Engineer: The target is gamma-glutamylcyclotransferase from Novosphingobium sp. Gsoil 351.

Target sequence: MPGPLFFYGVLMPGLVSGRMAALVGLLDPGIAATVRGTLYAVADRRGHYPVLVADPAGGTVAGRVHAPGPGFGAAELAEMDAFEGYLPDDPGRSDYIRRALPATLADGRATACEAYVWNRAVDGDLVRIPHGDFARYLVETGMNPLPG

Starting minibinder: MEGLKPEHKKVLKESMELVSKLVEILKGFLSPEEYKFLLELIEIHLEGLIKEFEEYPDEYDEEEARELAAGHFGRVFNYVIGRAEERLAAERQ

This is the structural model for those sequences.
């Protein structure tokens, strides 16, 4: 059974579209949470998406923690992994790695979750999102999120 | 605007009619700064939609265009309303 997932980008409710929206619909509505790290935006021809560089000493990245519902099992997680470019059998070739992170809830308690963390170089083409909030970034810039 | 497909022009017109009504409803709820910010964000997102439809006219049928526009303005209104709600909650402390 998959554990809780932390979304900070195009998979969040309200941003997710297409096929990924159907998969996200098999999760609970989630609760607001943060993780420690640095957030960047990447421009792609089909829309913008965020990059999380996890860092316990870093900034605050806003998102939501979701628990799997009855219809969200290993096959659904594998499909989501494929969307994110996470290759469990070949992590070195993955765009993101799904790994465990602590998330902080509004009351300050920590909870364990998994998140998709960037597995490529962080170069000058990435745009820092200093406030750590991808949804706010999209509102303030008027950019499209990458479709699901 | 004049280079857009008819279905995209229709969606933009419908969206701006709805947006205008929502702006009027929210006018008394928002502070003057929040109201001005809302109008600025609407402009940014309208310009973004026009550019998207001009650059990729064949990627959006009418329903897909409507979904895109709803996403853009939904994000704008949710964000501004949320900030106003936080301000009002703080003022009640």
């Amino acid at each position: 059974m998959p554990g809780p997932l932390f979304f900070y980008g195009v998979l969040m409710p309200g941003l997710v579209s297409g096929r990924m929206a159907a998969l996200v619909g098999l999760l609970d509505p989630g609760i607001a949470a943060t993780v420690r790290g640095t957030l960047y935006a990447v421009a792609d021809r089909r829309g913008h998406y965020p990059v999380l560089v996890a860092d316990p000493a870093g900034g605050t990245v806003a998102g939501r923690v979701h628990a799997p519902g009855p219809g969200f099992g290993a096959a659904e997680l594998a499909e989501m992994d494929a969307f994110e470019g996470y290759l469990p059998d070949d992590p070195g070739r993955s765009d993101y790695i799904r790994r465990a992170l602590p998330a902080t809830l509004a009351d300050g308690r920590a909870t364990a979750c998994e998140a998709y963390v960037w597995n490529r170089a962080v170069d000058g083409d990435l745009v820092r999102i200093p406030h750590g909030d991808f949804a706010r970034y999209l509102v303030e810039t008027g950019m499209n999120p990458l479709p699901g | 605007m004049e280079g857009l497909k008819p279905e995209h022009k229709k969606v933009l017109k419908e969206s701006m009619e709805l947006v205008s009504k929502l702006v009027e409803i929210l006018k008394g709820f928002l502070s003057p700064e929040e109201y001005k910010f809302l109008l600025e964000l609407i402009e940014i997102h309208l310009e973004g939609l026009i550019k998207e439809f001009e650059e990729y006219p064949d990627e959006y049928d009418e329903e897909e265009a409507r979904e895109l526009a709803a996403g853009h303005f939904g994000r704008v209104f949710n964000y501004v309303i949320g900030r106003a709600e936080e301000r009002l909650a703080a003022e009640r402390q």

Analyst: Every structure and outcome here comes from a computer prediction, not from a measurement.

Engineer: What does R75→F, in the binder's third helix, do to the starting design?

Analyst: It is predicted to weaken binding severely. In the starting design, R75 lies against the target's L15 and P145. With phenylalanine there, no reliable bound arrangement emerges, so there are no new contacts to read. A rigid ring has neither the flexibility nor the charged tip of arginine, and either loss could matter. The starting design remains the incumbent.

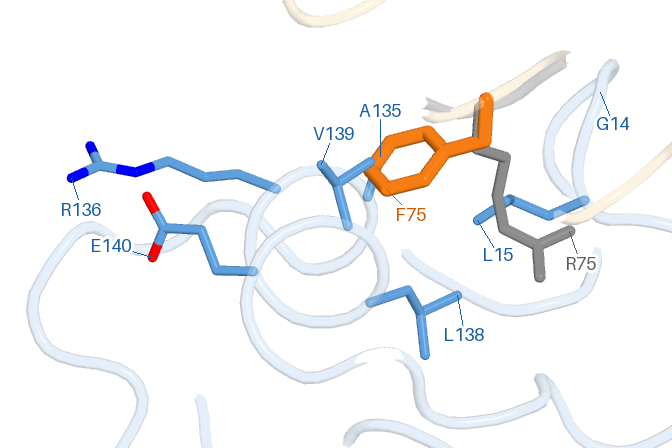
R75→F laid onto the starting pose near target residues L15, L138 and V139, with the old side chain gray, the new one orange and the target's residues blue. The close-ups each come from a single predicted structure, whose polar contacts are dashed; only those that persist from model to model count as bonds in the text.

Engineer: What about I44→T/R75→K, which pairs a second-helix mutation with a lysine at 75?

Analyst: This mutant is expected to reduce affinity sharply, and the incumbent stays. The binder's I44 only grazes the target's E140, T141 and G142, and threonine makes it smaller and more polar. Lysine keeps the positive charge at 75 but lacks arginine's flat, hydrogen-bonding guanidinium group. The complex cannot be modelled with confidence, and since the mutations come together, neither can be blamed alone.

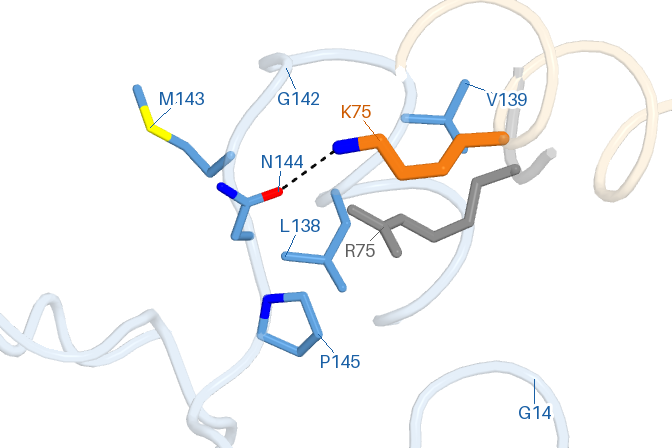
The R75→K mutation, with target residues including M143, N144 and P145.

Engineer: And R75→W by itself?

Analyst: Tryptophan is predicted to bind far worse. Arginine's contacts with the target's L15 and P145 give way to a complex whose arrangement is uncertain. As with phenylalanine, a large hydrophobic ring appears to be no substitute, even beside nonpolar target residues. The incumbent is unchanged.

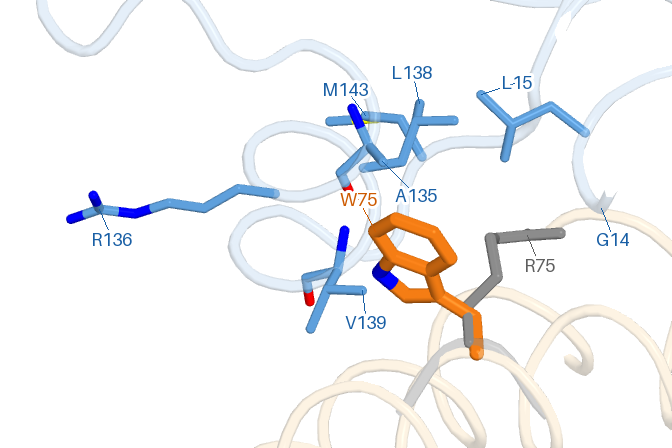
R75→W laid onto the starting pose, near target residues L15, L138, V139 and M143.

Engineer: How does G48→A, in the second helix, fare?

Analyst: It is expected to enhance affinity. The binder's glycine makes no consistent contact with the target, whereas the alanine methyl rests against the target's G142. Having no side chain, that target residue leaves its backbone open to a close approach by a small group. Alanine also favors a helix more than glycine does, which may help. Elsewhere, the binder's R75 gains a hydrogen bond to the target's N144. This mutant becomes the incumbent.

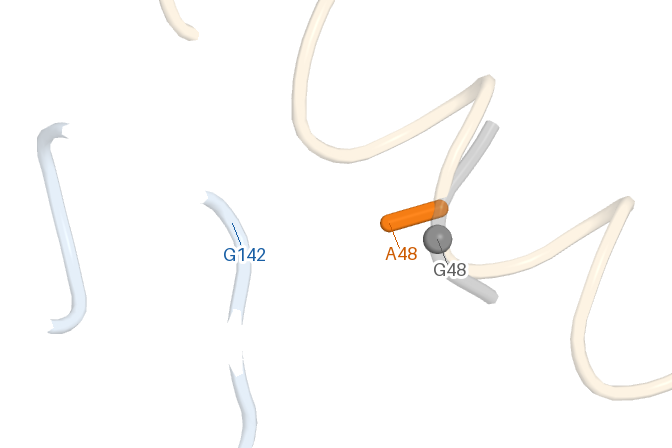
G48→A beside the target's G142.

Engineer: With A48 in place, what happens with Y79→V in the third helix?

Analyst: The prediction is strongly deleterious. The binder's tyrosine lies across the target's R136 and V139, but valine keeps only the contact with V139. The binder's R75 also loses its hydrogen bond to the target's N144 while picking up a contact with L138. Valine is probably too short to cover this stretch of target helix, and its branched shape is less suited to a helix of its own. The incumbent keeps Y79.

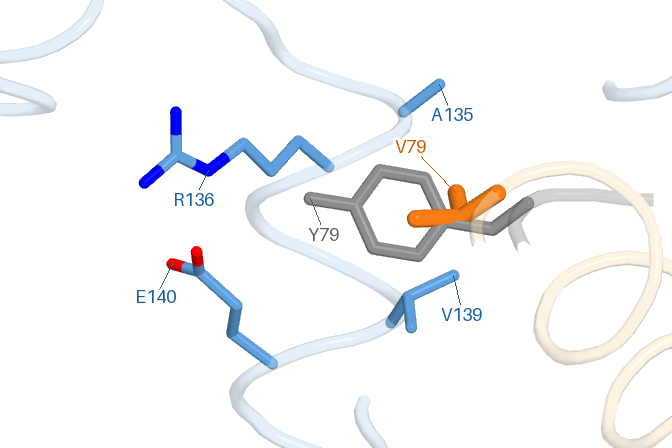
Y79→V facing the target's A135, R136, V139 and E140.

Engineer: Next is E59→D/L68→N, one mutation in a binder loop and one in the third helix.

Analyst: Together they are predicted to strengthen binding. Aspartate at 59 keeps the salt bridge that glutamate makes with the target's R45. At 68, a leucine that merely brushes the target's N144 becomes an asparagine that hydrogen-bonds to it. The binder's E52 also gains a hydrogen bond to N144, and R75 gains one to the backbone of the target's M143.

An amide can both donate and accept hydrogen bonds, so polar partners around N144 make chemical sense. Still, neither mutation appears alone, so the credit belongs to the pair, and both pass into the new incumbent.

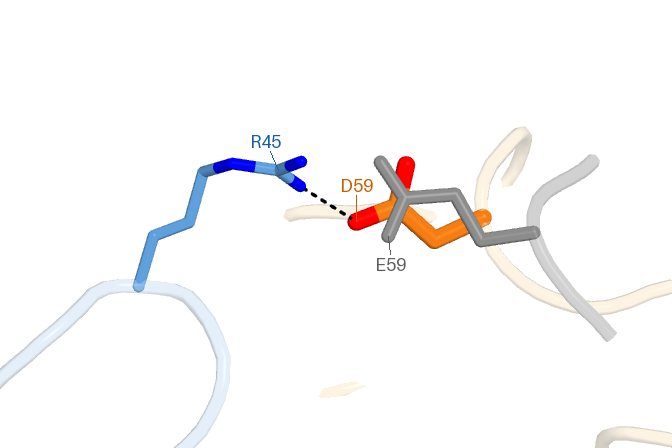
The E59→D mutation next to the target's R45.

Engineer: Back at position 48, what does A48→L do?

Analyst: Leucine is predicted to weaken binding greatly. Alanine sits snugly against the target's G142, but leucine makes only glancing contact with T141 and G142, and the binder shifts position. Its H45 no longer nestles against the target's V139, its E52 loses the hydrogen bond to N144, and its D59 loses the salt bridge to the target's R45.

New contacts do form, from the binder's F37 to the target's R136 and from its Y79 to D133 and A135, but they do not compensate. Taken with the glycine result, this suggests room for a methyl group but not for a leucine. The incumbent retains A48.

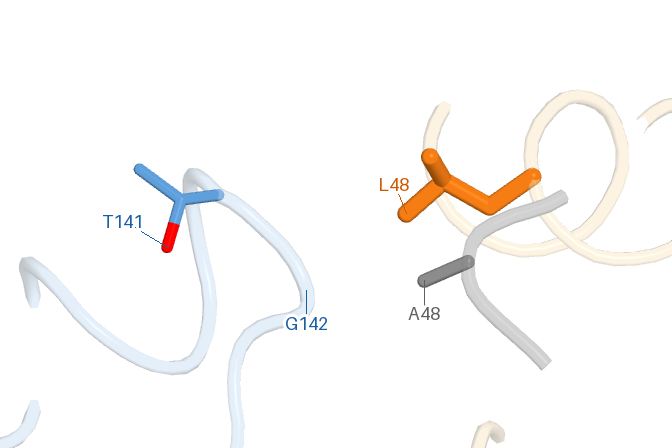
A48→L beside the target's T141 and G142.

Engineer: What is the outcome for H45→Y/R75→E?

Analyst: A large drop in affinity is expected. In the incumbent, the binder's H45 hydrogen-bonds to the backbone of the target's V139 and fits against V139 and G142. R75 touches the target's L15 and P145 and hydrogen-bonds to N144 and the M143 backbone. The mutant enlarges the first residue and reverses the charge of the second, and it yields no trustworthy pose. The pair cannot tell us whether tyrosine alone would be tolerated at 45, and neither mutation is kept.

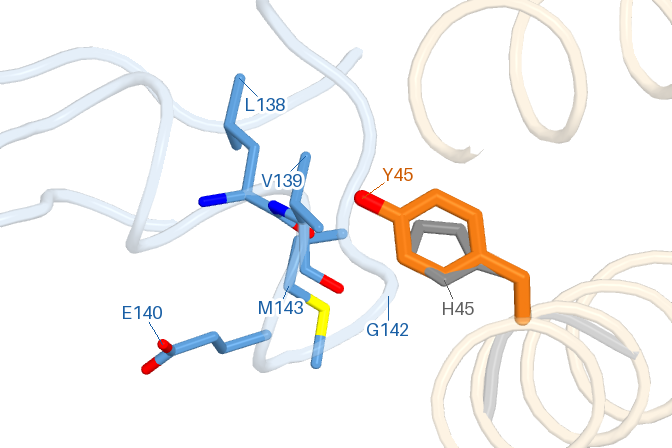
H45→Y laid onto the incumbent's pose, near target residues including V139, E140 and G142.

Engineer: Then what does R75→E do without the tyrosine?

Analyst: On its own it is still predicted to be highly deleterious, again with no dependable bound structure. Glutamate is shorter than arginine and normally cannot donate hydrogen bonds, so it is unlikely to reproduce the links to the target's M143 backbone and N144. This mutation is enough to account for the previous mutant's result, which leaves H45→Y unresolved. The incumbent stands.

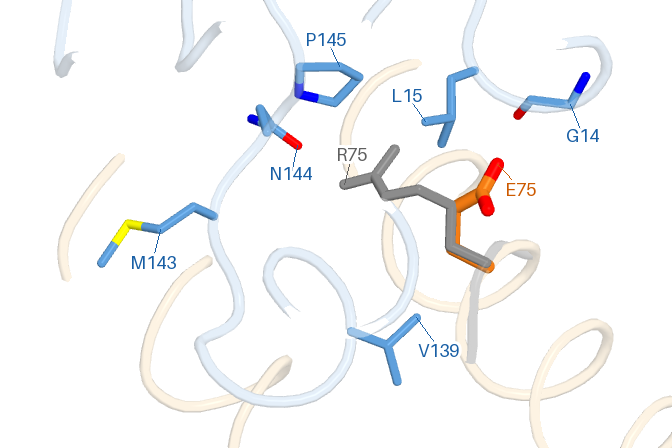
R75→E laid onto the incumbent's pose, with the target's L15, M143, N144 and P145.

Engineer: And the combination I44→M/R75→E?

Analyst: That mutant is also predicted to bind far worse than the incumbent, which stays. Methionine offers a longer, more flexible side chain where the binder's I44 skims the target's E140, T141 and G142, but the binder's placement remains uncertain. Methionine does not make up for glutamate at 75, and its own effect cannot be separated out.

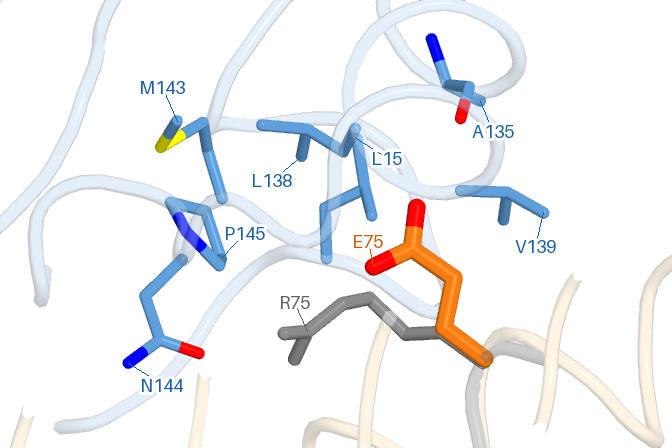
R75→E from the I44→M/R75→E mutant, laid onto the incumbent's pose near the target's L15, M143, N144 and P145.

Engineer: How does R75→I compare?

Analyst: It is expected to reduce affinity, clearly though less drastically than the earlier substitutions here. Isoleucine keeps the contacts with the target's L15 and P145 and adds L138 and V139, but it cannot form arginine's hydrogen bonds. The binder's E52 and H72 lose their hydrogen bonds to the target's N144 as well.

There are gains elsewhere, with the binder's H72, N78 and Y79 touching the target's M143, G14 and A135, respectively. The likely lesson is that extra nonpolar contact does not replace the polar network around N144. R75 stays in the incumbent.

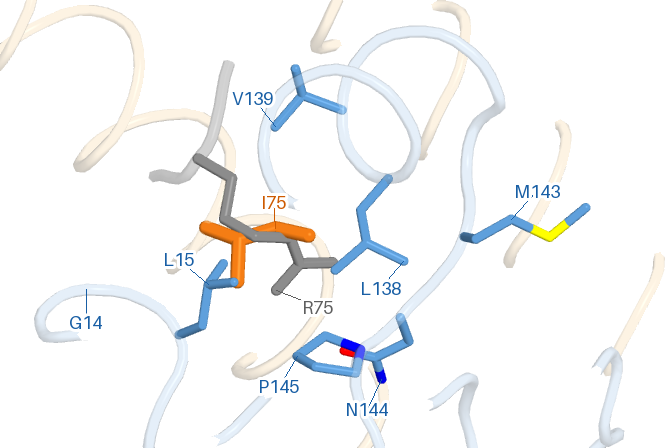
R75→I among target residues including L15, L138, V139 and P145.

Engineer: What about R75→A?

Analyst: Alanine is predicted to weaken binding substantially. It only just reaches the target's G14, L15, L138 and V139, giving up arginine's close fit along with its hydrogen bonds. Once more the binder's E52 and H72 let go of the target's N144. New contacts from the binder's H45 and H72 to the target's M143, and from N78 to G14, do not offset this.

Isoleucine at least fills the space, which may be why it fares less badly. Across these substitutions, arginine seems to supply a combination of reach, shape and hydrogen bonding that the others lack. The incumbent holds.

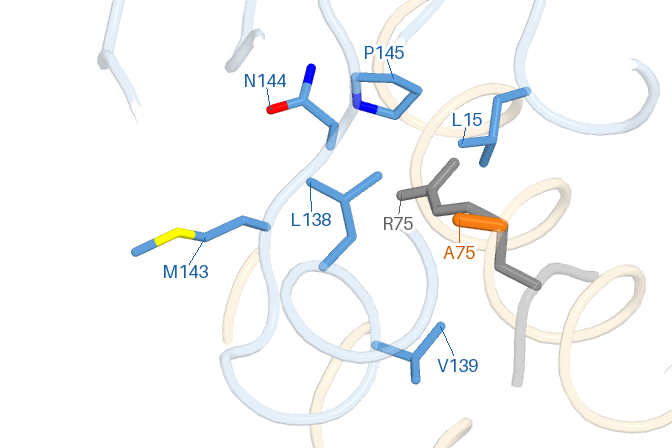
R75→A with the target's L15, L138, V139, M143, N144 and P145.

Engineer: In the second helix, what does F37→Y do?

Analyst: It is predicted to be beneficial. The binder's phenylalanine hardly meets the target's E140, while tyrosine lies against it and forms a hydrogen bond. The added hydroxyl is a natural donor for a carboxylate, which plausibly explains the gain.

The binder's I44 now settles against E140 too, and its Y79 gains a hydrogen bond to the target's D133 and a contact with A135. R75 gives up its hydrogen bond to the target's M143 backbone, so that bond appears dispensable. This mutant takes over as the incumbent.

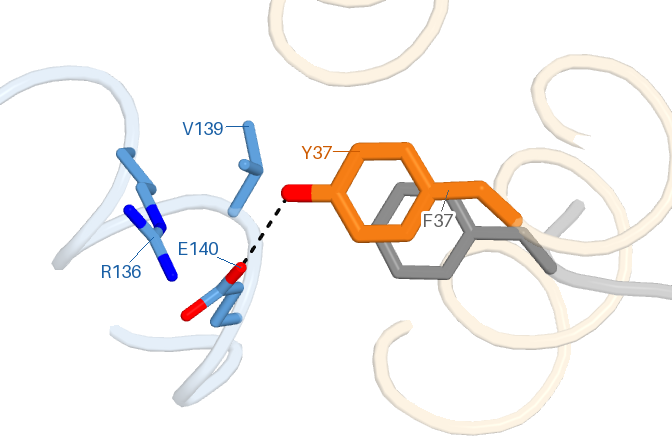
F37→Y near the target's R136, V139 and E140.

Engineer: And E40→N, a turn further along that helix?

Analyst: That is predicted to be neutral. Neither glutamate nor asparagine at this binder position makes a lasting contact with the target, so removing the charge has no evident interaction to disturb. The incumbent keeps E40.

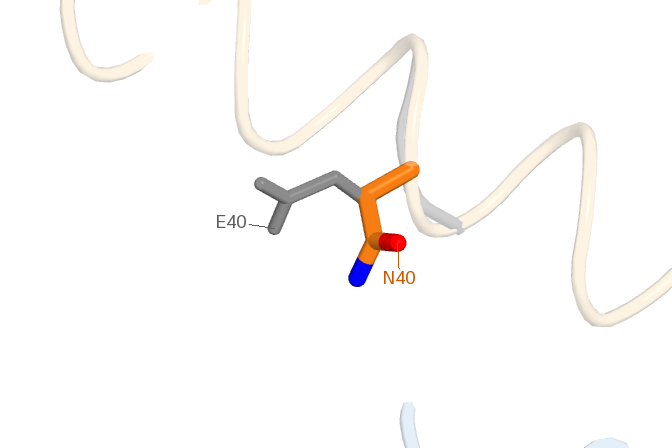
E40→N, with no target residue close enough to be drawn.

Engineer: What does P32→E, also in the second helix, do?

Analyst: Affinity is expected to stay about the same. Glutamate adds a charge and lifts proline's constraint on the backbone, but neither residue engages the target consistently. The incumbent keeps P32.

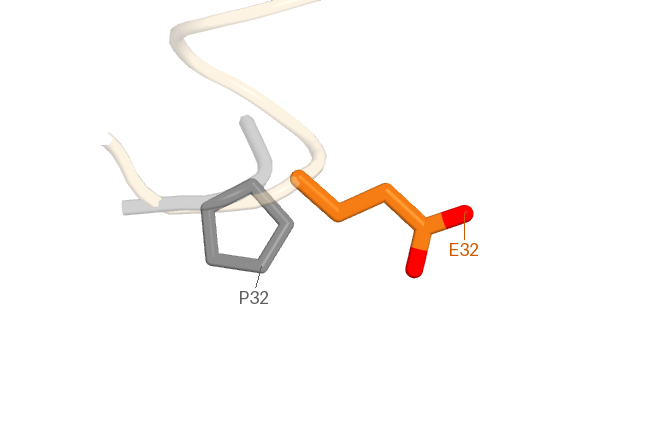
P32→E, with no target residue near enough to appear.

Engineer: Which design comes out best overall?

Analyst: The one carrying F37→Y/G48→A/E59→D/L68→N. It is predicted to bind far better than the starting design, and its interface is modelled with confidence.

Final sequence: MEGLKPEHKKVLKESMELVSKLVEILKGFLSPEEYKYLLELIEIHLEALIKEFEEYPDDYDEEEARENAAGHFGRVFNYVIGRAEERLAAERQ

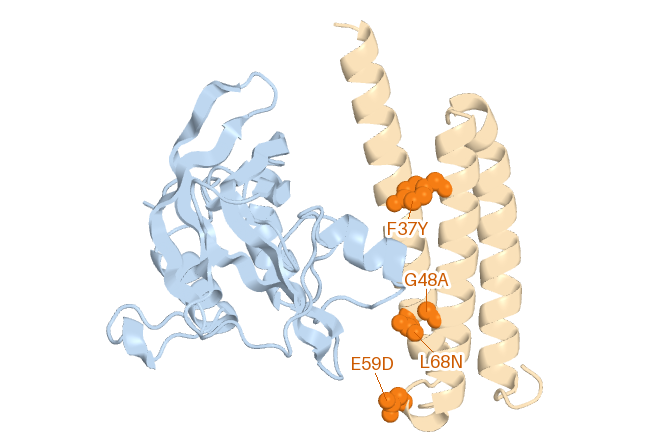
The whole final complex, with the target pale blue, the binder pale orange and the side chains that differ from the start as orange spheres.

Engineer: So what does this target want from a binder?

Analyst: The predictions favor a binder whose second and third helices cover the target from D133 to P145, with nonpolar contact around V139 and hydrogen-bonding partners on either side. The binder's L41, H45, V76 and Y79 surround the target's V139, and H45 also hydrogen-bonds to its backbone. Tyrosines suit the acidic residues: Y37 bonds to the target's E140, supported by L41 and I44, while Y79 bonds to D133 and covers A135 and R136.

Opposite the target's G142, the favored residue is a small alanine at 48. The target's N144 calls for polar side chains, supplied by the binder's E52, N68, H72 and R75, with that arginine also resting against the target's L15 and P145. Off to the side, the binder's Y56 touches the target's R45.

The predictions argue against replacing R75, whether with aromatic, aliphatic or acidic residues, and against a bulky leucine at 48 or a short valine at 79. The changes tried at 32 and 40, which lack contact with the target, make no appreciable predicted difference.